Binder edits against ADP-ribosylation/crystallin J1

The target is bacterial ADP-ribosylation/crystallin J1.

Target sequence: MSPTEDTLTLWRPVGPKELELIQQSGMRAFPPRLPDQPIFYPVLTEDYAIKIARDWNVPASGAGFVTRFEVKRDFIAKYDVQEAGGRSHLEYWIPAEDLDAFNAAIAGPIEVVRRFP

Starting minibinder: NKKEDLKEIIELLEEFIRVYDEGGNPKKMARPQRKIFIVLSESELTEEEKAKLKKILDKIMRKFGFMLIDGQ

Backbone model:
């Protein structure tokens, strides 16, 4: 990653199965969406990702992980920030068909920054 | 209060179904779905009530091609 490259930090809460797939990519890519997952949801704050991982991933899957990554600003600029429940719940809504391009726009590694329980 | 939380969730579910009936555009369906997710998470419902409602809502939304919980 170049010090002059313009990126935005984003987070994504994941369960253990999605984390396994991210690990298989070498910590470089999020896996394809399932048929009933037409939107990919990266979020703009760590606290929001923590809330999702703790409140949804842990009860559903037994564990929750907060990932953090950088994405190129010139890629993400074509999407609008969405307010899912006010200013503390900011996210992007990335169509499933755009996920390959999203993954290609990730700069550097995807990192696990929180683990739950 | 719980009553207001439940009323809001019902109104959002009605919006979700309405958008599906209008052609089912995923971005338009995501708006009420993501709001239900947040309202439920921040509600005054007990953890037991939340768990029951999460299951019911997830079953309903899957019939329209959306999982309530995004990820595995």
């Amino acid at each position: 990653m170049s010090p002059t490259e313009d990126t935005l930090t984003l987070w994504r809460p994941v369960g253990p199965k999605e984390l396994e797939l991210i690990q298989q990519s070498g910590m470089r890519a999020f896996p394809p969406r399932l048929p009933d997952q037409p939107i990919f949801y990266p979020v703009l704050t760590e606290d929001y990702a923590i809330k999702i991982a703790r409140d949804w991933n842990v009860p559903a899957s037994g564990a929750g992980f907060v990932t953090r990554f950088e994405v190129k600003r010139d890629f993400i600029a074509k999407y609008d920030v969405q307010e899912a429940g006010g200013r503390s719940h900011l996210e992007y809504w990335i169509p499933a068909e755009d996920l390959d391009a999203f993954n290609a726009a990730i700069a550097g590694p995807i990192e696990v920054v929180r683990r739950f329980p | 209060n719980k009553k207001e939380d439940l009323k809001e969730i019902i109104e959002l579910l009605e919006e979700f179904i309405r958008v599906y009936d209008e052609g089912g555009n995923p971005k338009k369906m995501a708006r009420p779905q993501r709001k239900i997710f947040i309202v439920l998470s921040e509600s005054e419902l007990t953890e037991e009530e939340k768990a029951k409602l999460k299951k019911i809502l997830d079953k309903i939304m899957r019939k329209f091609g959306f999982m309530l919980i995004d990820g595995q």

Every structure and binding outcome here is computed from a model, not measured.

In the first trial, binder Lys27 only grazes target Ile39 and Trp93. Does phenylalanine in place of Lys27 outperform the starting design?

Result: Yes, it is predicted to, and this variant becomes the template, the best design so far and the base for further edits. The ring packs against target Ile39, Trp93 and Pro95, a nonpolar patch that probably suits it better than a charged lysine.

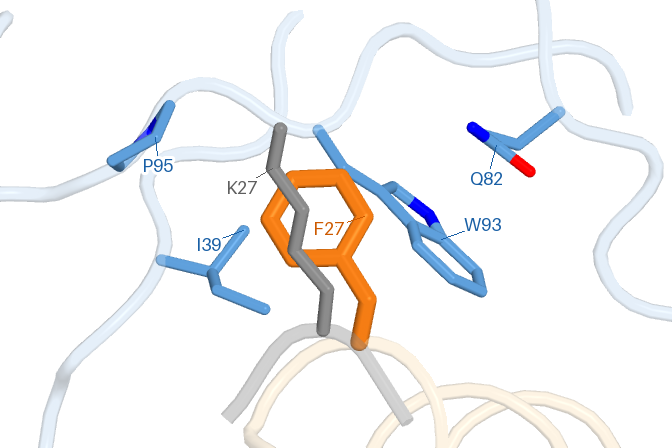
Phenylalanine (orange) in place of Lys27 (gray), with target Ile39, Trp93 and Pro95 (blue). These views use one predicted model apiece and draw its polar contacts as dashes; the description keeps to bonds found in a majority of the models.

Binder Arg31, in the second helix, rests on target Trp93. With methionine in place of Arg31, is binding better or worse than the template's?

Result: Worse; predicted binding drops. Methionine still touches target Trp93, so the contacts do not explain the loss.

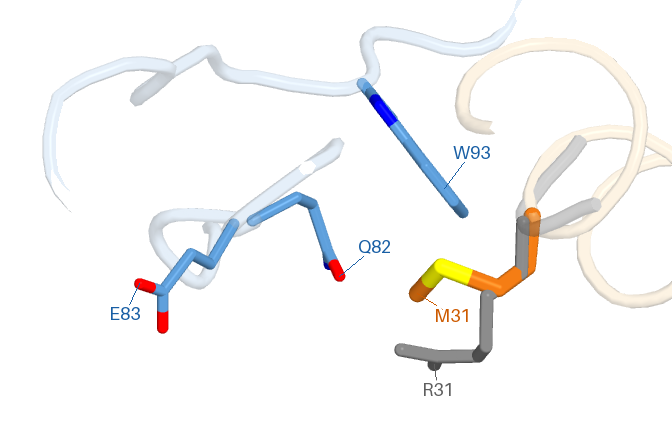
Methionine in place of Arg31, with target Gln82, Glu83 and Trp93.

Further along that helix, binder Phe37 meets target Ile52 and Trp56. How does methionine in place of Phe37 rate?

Result: Highly beneficial, by prediction, and the edit joins the template. Methionine keeps both contacts, reaches target Tyr48 and hydrogen-bonds through its backbone to target Trp56. A flexible chain may fit this hydrophobic surface better than a rigid ring.

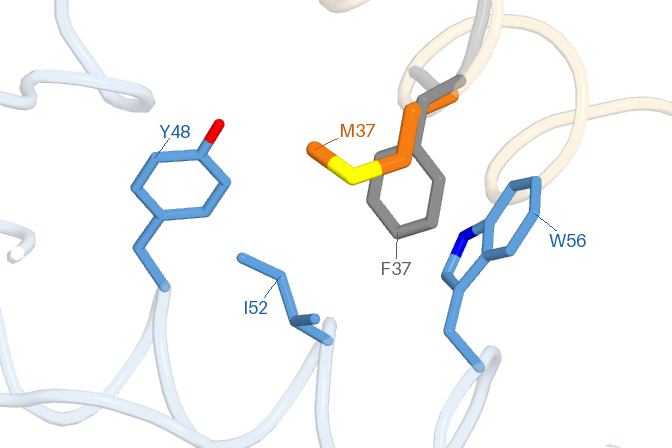
Methionine in place of Phe37, with target Tyr48, Ile52 and Trp56.

Binder Ala30 sits against target Trp93. How does the variant with tryptophan in place of Ala30 bind compared with the template?

Result: It is predicted to bind far more weakly. No reliable bound arrangement emerges, perhaps because the space that holds a methyl group cannot take a double ring.

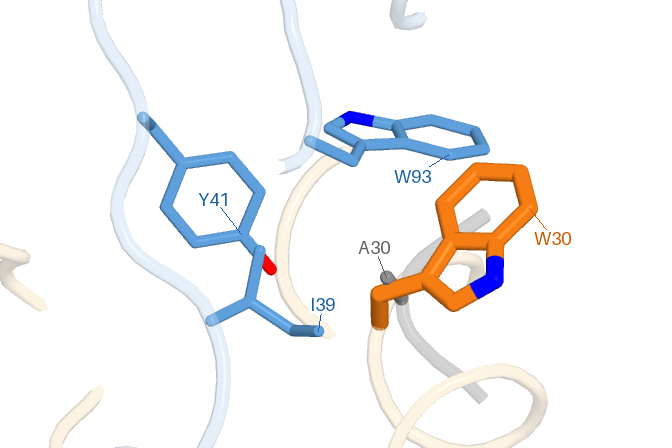
Tryptophan in place of Ala30, with target Ile39, Tyr41 and Trp93.

Binder Arg34 touches target Tyr41 and forms a salt bridge with target Glu91, while Ile69, in the binder's tail loop, contacts target Trp56 and Ala60. How is binding affected by methionine in place of Arg34 together with glutamate in place of Ile69?

Result: Negatively, in the model. The binder sits differently, with its Met34 on target Ile52 and Trp56 and its Glu69 lacking a steady partner. The lost salt bridge may matter, but this trial cannot separate the edits.

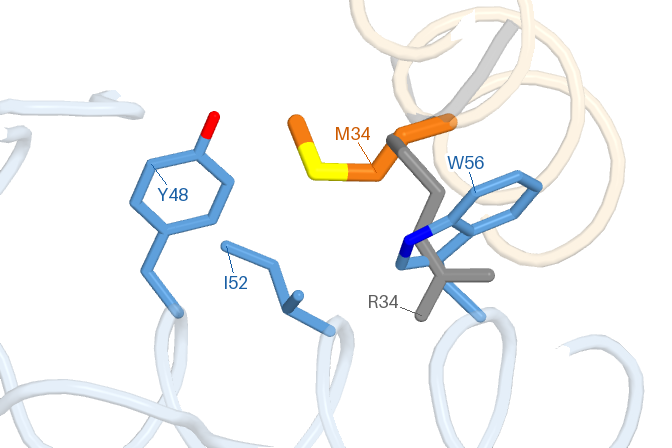
Methionine in place of Arg34, the old binder overlaid on the new pose, with target Tyr48, Ile52 and Trp56.

Binder Lys35, in the second helix, just brushes target Ala84. Does leucine in place of Lys35 outperform the template?

Result: No, it is predicted to fall far short, and the model cannot place the binder with confidence. Lysine's faint contact does not explain so large a loss.

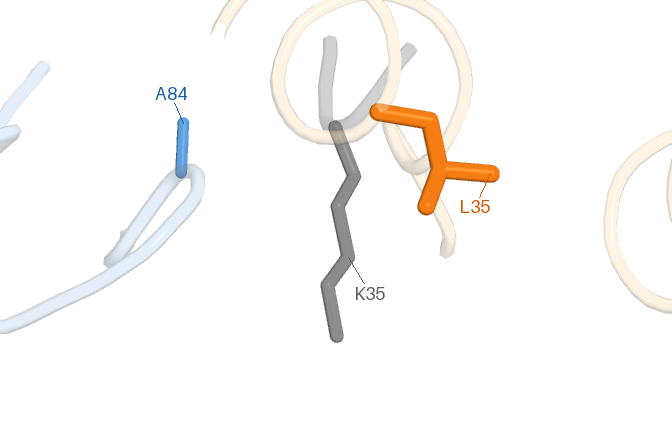
Leucine in place of Lys35, with target Ala84.

In the third helix, binder Lys54 hydrogen-bonds to the backbone of target Asp55 and leans on target Trp56. Is binding better or worse with histidine in place of Lys54?

Result: Worse; computed binding drops. Histidine touches target Trp56 and Ala60 but loses the hydrogen bond, which may need lysine's longer reach.

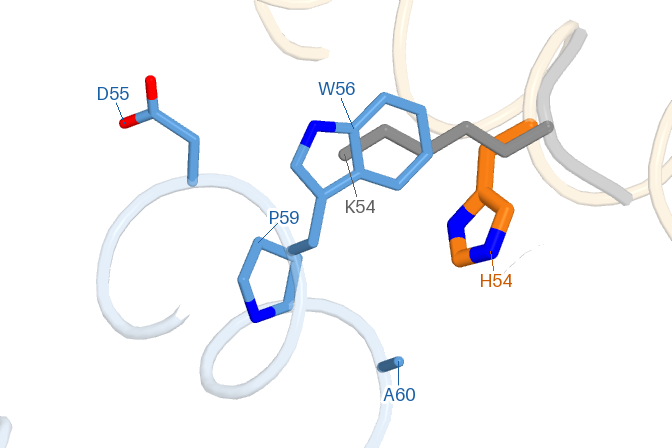
Histidine in place of Lys54, with target Asp55, Trp56 and Ala60.

Binder Met37 contacts target Tyr48, Ile52 and Trp56, and binder Ile38 contacts target Tyr48 and His89. How does phenylalanine in place of both Met37 and Ile38 rate?

Result: Very harmful, by prediction. Binder Phe38 adds contacts with target Ala84 and Gly85, while binder Phe37 gives up target Tyr48 and the backbone hydrogen bond. Undoing the earlier methionine edit could account for the drop, leaving the other ring's effect unclear.

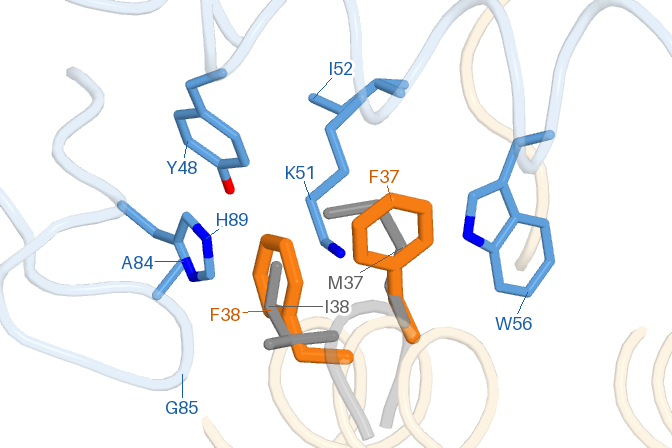
Phenylalanine in place of Met37 and Ile38, with target Tyr48, Ile52, Trp56 and His89.

Binder Lys35 skims target Ala84, and binder Leu40 lies against target Trp56. How does the variant with methionine in place of Lys35 and serine in place of Leu40 bind?

Result: Far more weakly than the template, the model predicts, with no dependable pose. Small, polar serine probably covers the tryptophan poorly, but either edit could be responsible.

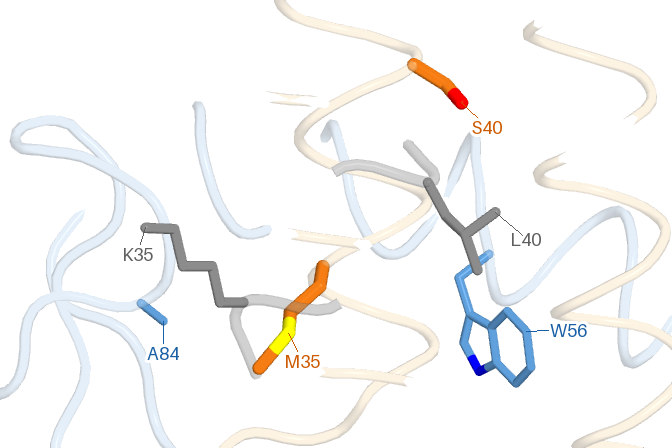
Methionine in place of Lys35 and serine in place of Leu40, with target Trp56 and Ala84.

In the tail, binder Phe66 rests on target Pro38. How is binding affected by valine in place of Phe66?

Result: Hardly at all, by prediction, so the template stays. Valine still meets the proline, suggesting that a smaller nonpolar group suffices.

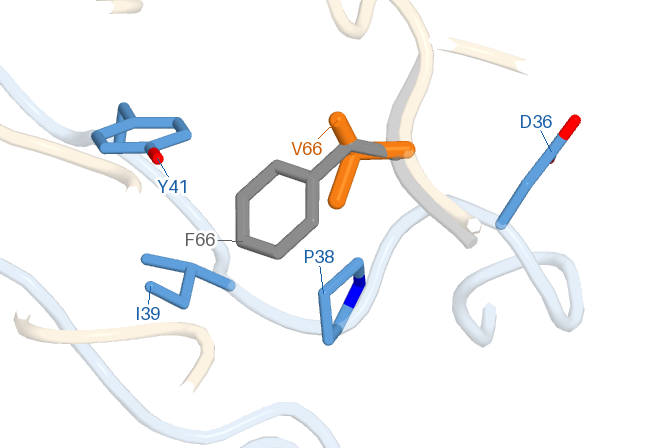
Valine in place of Phe66, with target Asp36, Pro38 and Ile39.

Next door, binder Gly65 lightly touches the target loop from Pro35 to Pro38. Does aspartate in place of Gly65 outperform the template?

Result: No, predicted performance is on par, and glycine stays. Aspartate also only grazes the loop, which may be why its charge is tolerated.

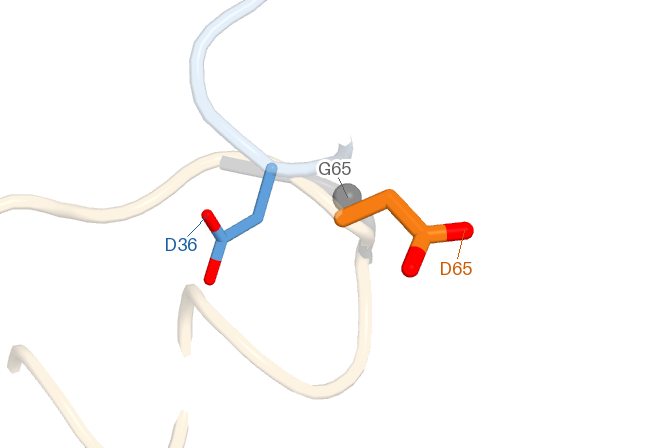
Aspartate in place of Gly65, with target Asp36.

Back in the second helix, binder Ser41 hydrogen-bonds to target Asp55. Is binding better or worse with tyrosine in place of Ser41?

Result: Much worse; predicted binding drops sharply. Tyrosine presses against target Lys51, Asp55 and Trp56 without that bond. Binder Met37 also loses its hydrogen bond to target Trp56, and binder Glu42 its salt bridge to target Lys51, suggesting that the ring crowds its neighbors.

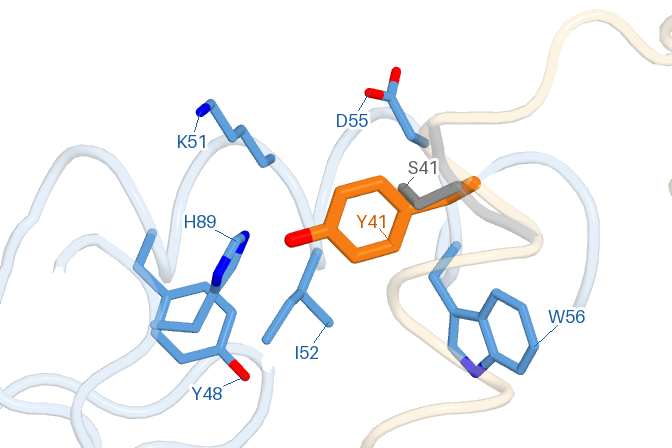
Tyrosine in place of Ser41, with target Lys51, Asp55 and Trp56.

Gln72, at the tip of the binder's tail, touches target Lys17 and Leu34. How does arginine in place of Gln72 rate?

Result: Neutral, by prediction, and it is not kept. Arginine adds contact with target Leu21 and a hydrogen bond to the backbone of target Pro32, but these may be worth little at a mobile chain end.

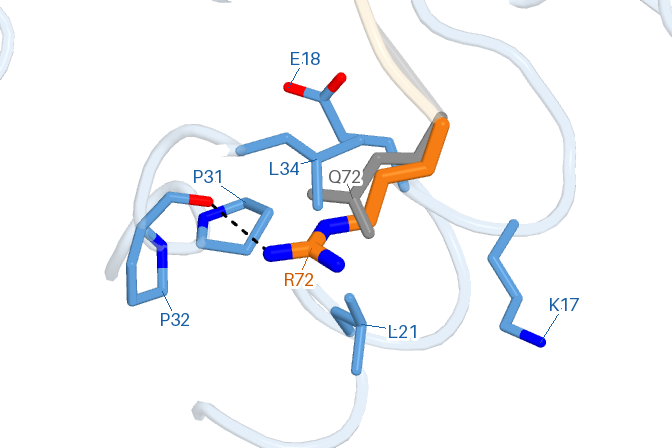
Arginine in place of Gln72, with target Lys17, Leu21, Pro32 and Leu34.

Binder Arg34 still pairs with target Glu91 and lies on target Tyr41. How does the variant with leucine in place of Arg34 bind?

Result: It is expected to bind far more weakly than the template. The binder shifts, bringing leucine onto target Ile52 and Trp56. This lone edit suggests that arginine's salt bridge helps set the orientation.

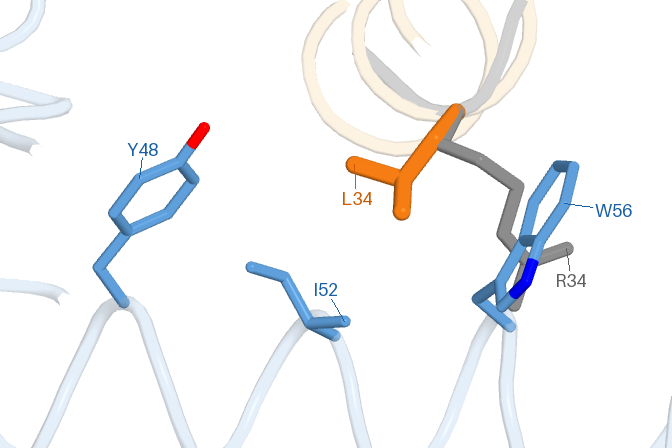
Leucine in place of Arg34, the old binder overlaid on the new pose, with target Tyr48, Ile52 and Trp56.

Early in the second helix, binder Pro26 scarcely reaches target Pro38 and Ile39, while binder Gln72 meets target Lys17 and Leu34. How is binding affected by isoleucine in place of both Pro26 and Gln72?

Result: Positively, in the model, and both edits enter the template. Binder Ile26 packs against target Pro38 and Ile39, and binder Ile72 against target Glu18. Fuller nonpolar packing may help, though neither edit can be credited alone.

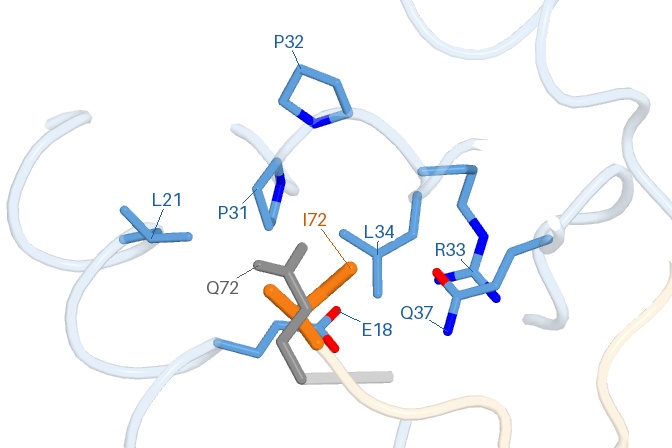
Isoleucine in place of Gln72, with target Glu18, Leu21 and Leu34.

Binder Arg34 now touches target Tyr41, Ala84 and Trp93 while bridging to target Glu91. Does valine in place of Arg34 outperform the template?

Result: No, it is predicted to do far worse, and no trustworthy pose appears. Short, uncharged valine cannot form the salt bridge, a likely reason that also fits methionine and leucine here.

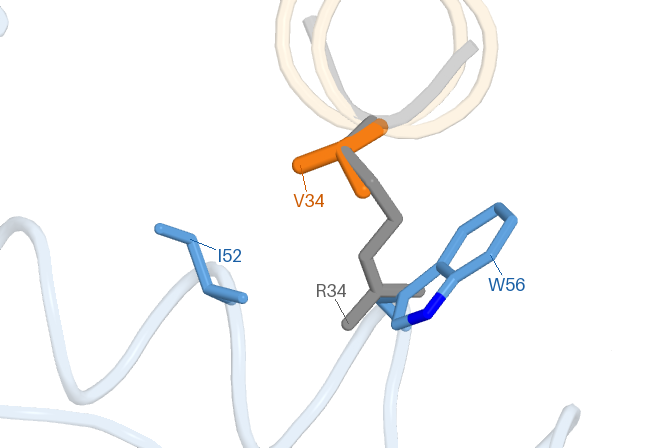
Valine in place of Arg34, with target Ile52 and Trp56.

The best design overall carries Ile26, Phe27, Met37 and Ile72. It is predicted to bind far better than the start, with a confidently modeled interface.

Final sequence: NKKEDLKEIIELLEEFIRVYDEGGNIFKMARPQRKIMIVLSESELTEEEKAKLKKILDKIMRKFGFMLIDGI

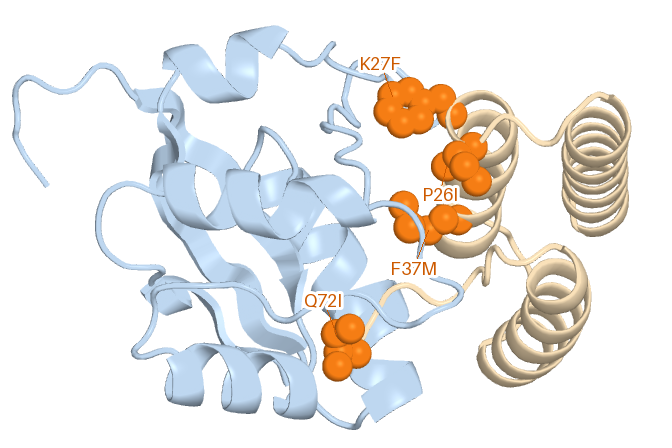
The final complex, target pale blue and binder pale orange, with side chains that differ from the start as orange spheres.

What does this target want from a binder? The predictions favor a second helix with an aromatic ring at 27 for target Ile39, Trp93 and Pro95, arginine at 34 for target Glu91, and flexible methionine at 37 for target Tyr48, Ile52 and Trp56. They also favor small side chains at binder positions 30 and 41, the isoleucines at 26 and 72 as a pair, and keeping binder Arg31, Lys35 and Lys54. In the modeled tail, binder Met67 bonds backbone to backbone with target Asp36, and binder Asp70 pairs with target Arg12 and Arg33, though no trial tests either.

The predictions tolerate the edits tried at binder positions 65, 66 and 72. They disfavor bulky rings at 30, 37 and 41, and nonpolar replacements for the binder's charges at 31, 34 and 35.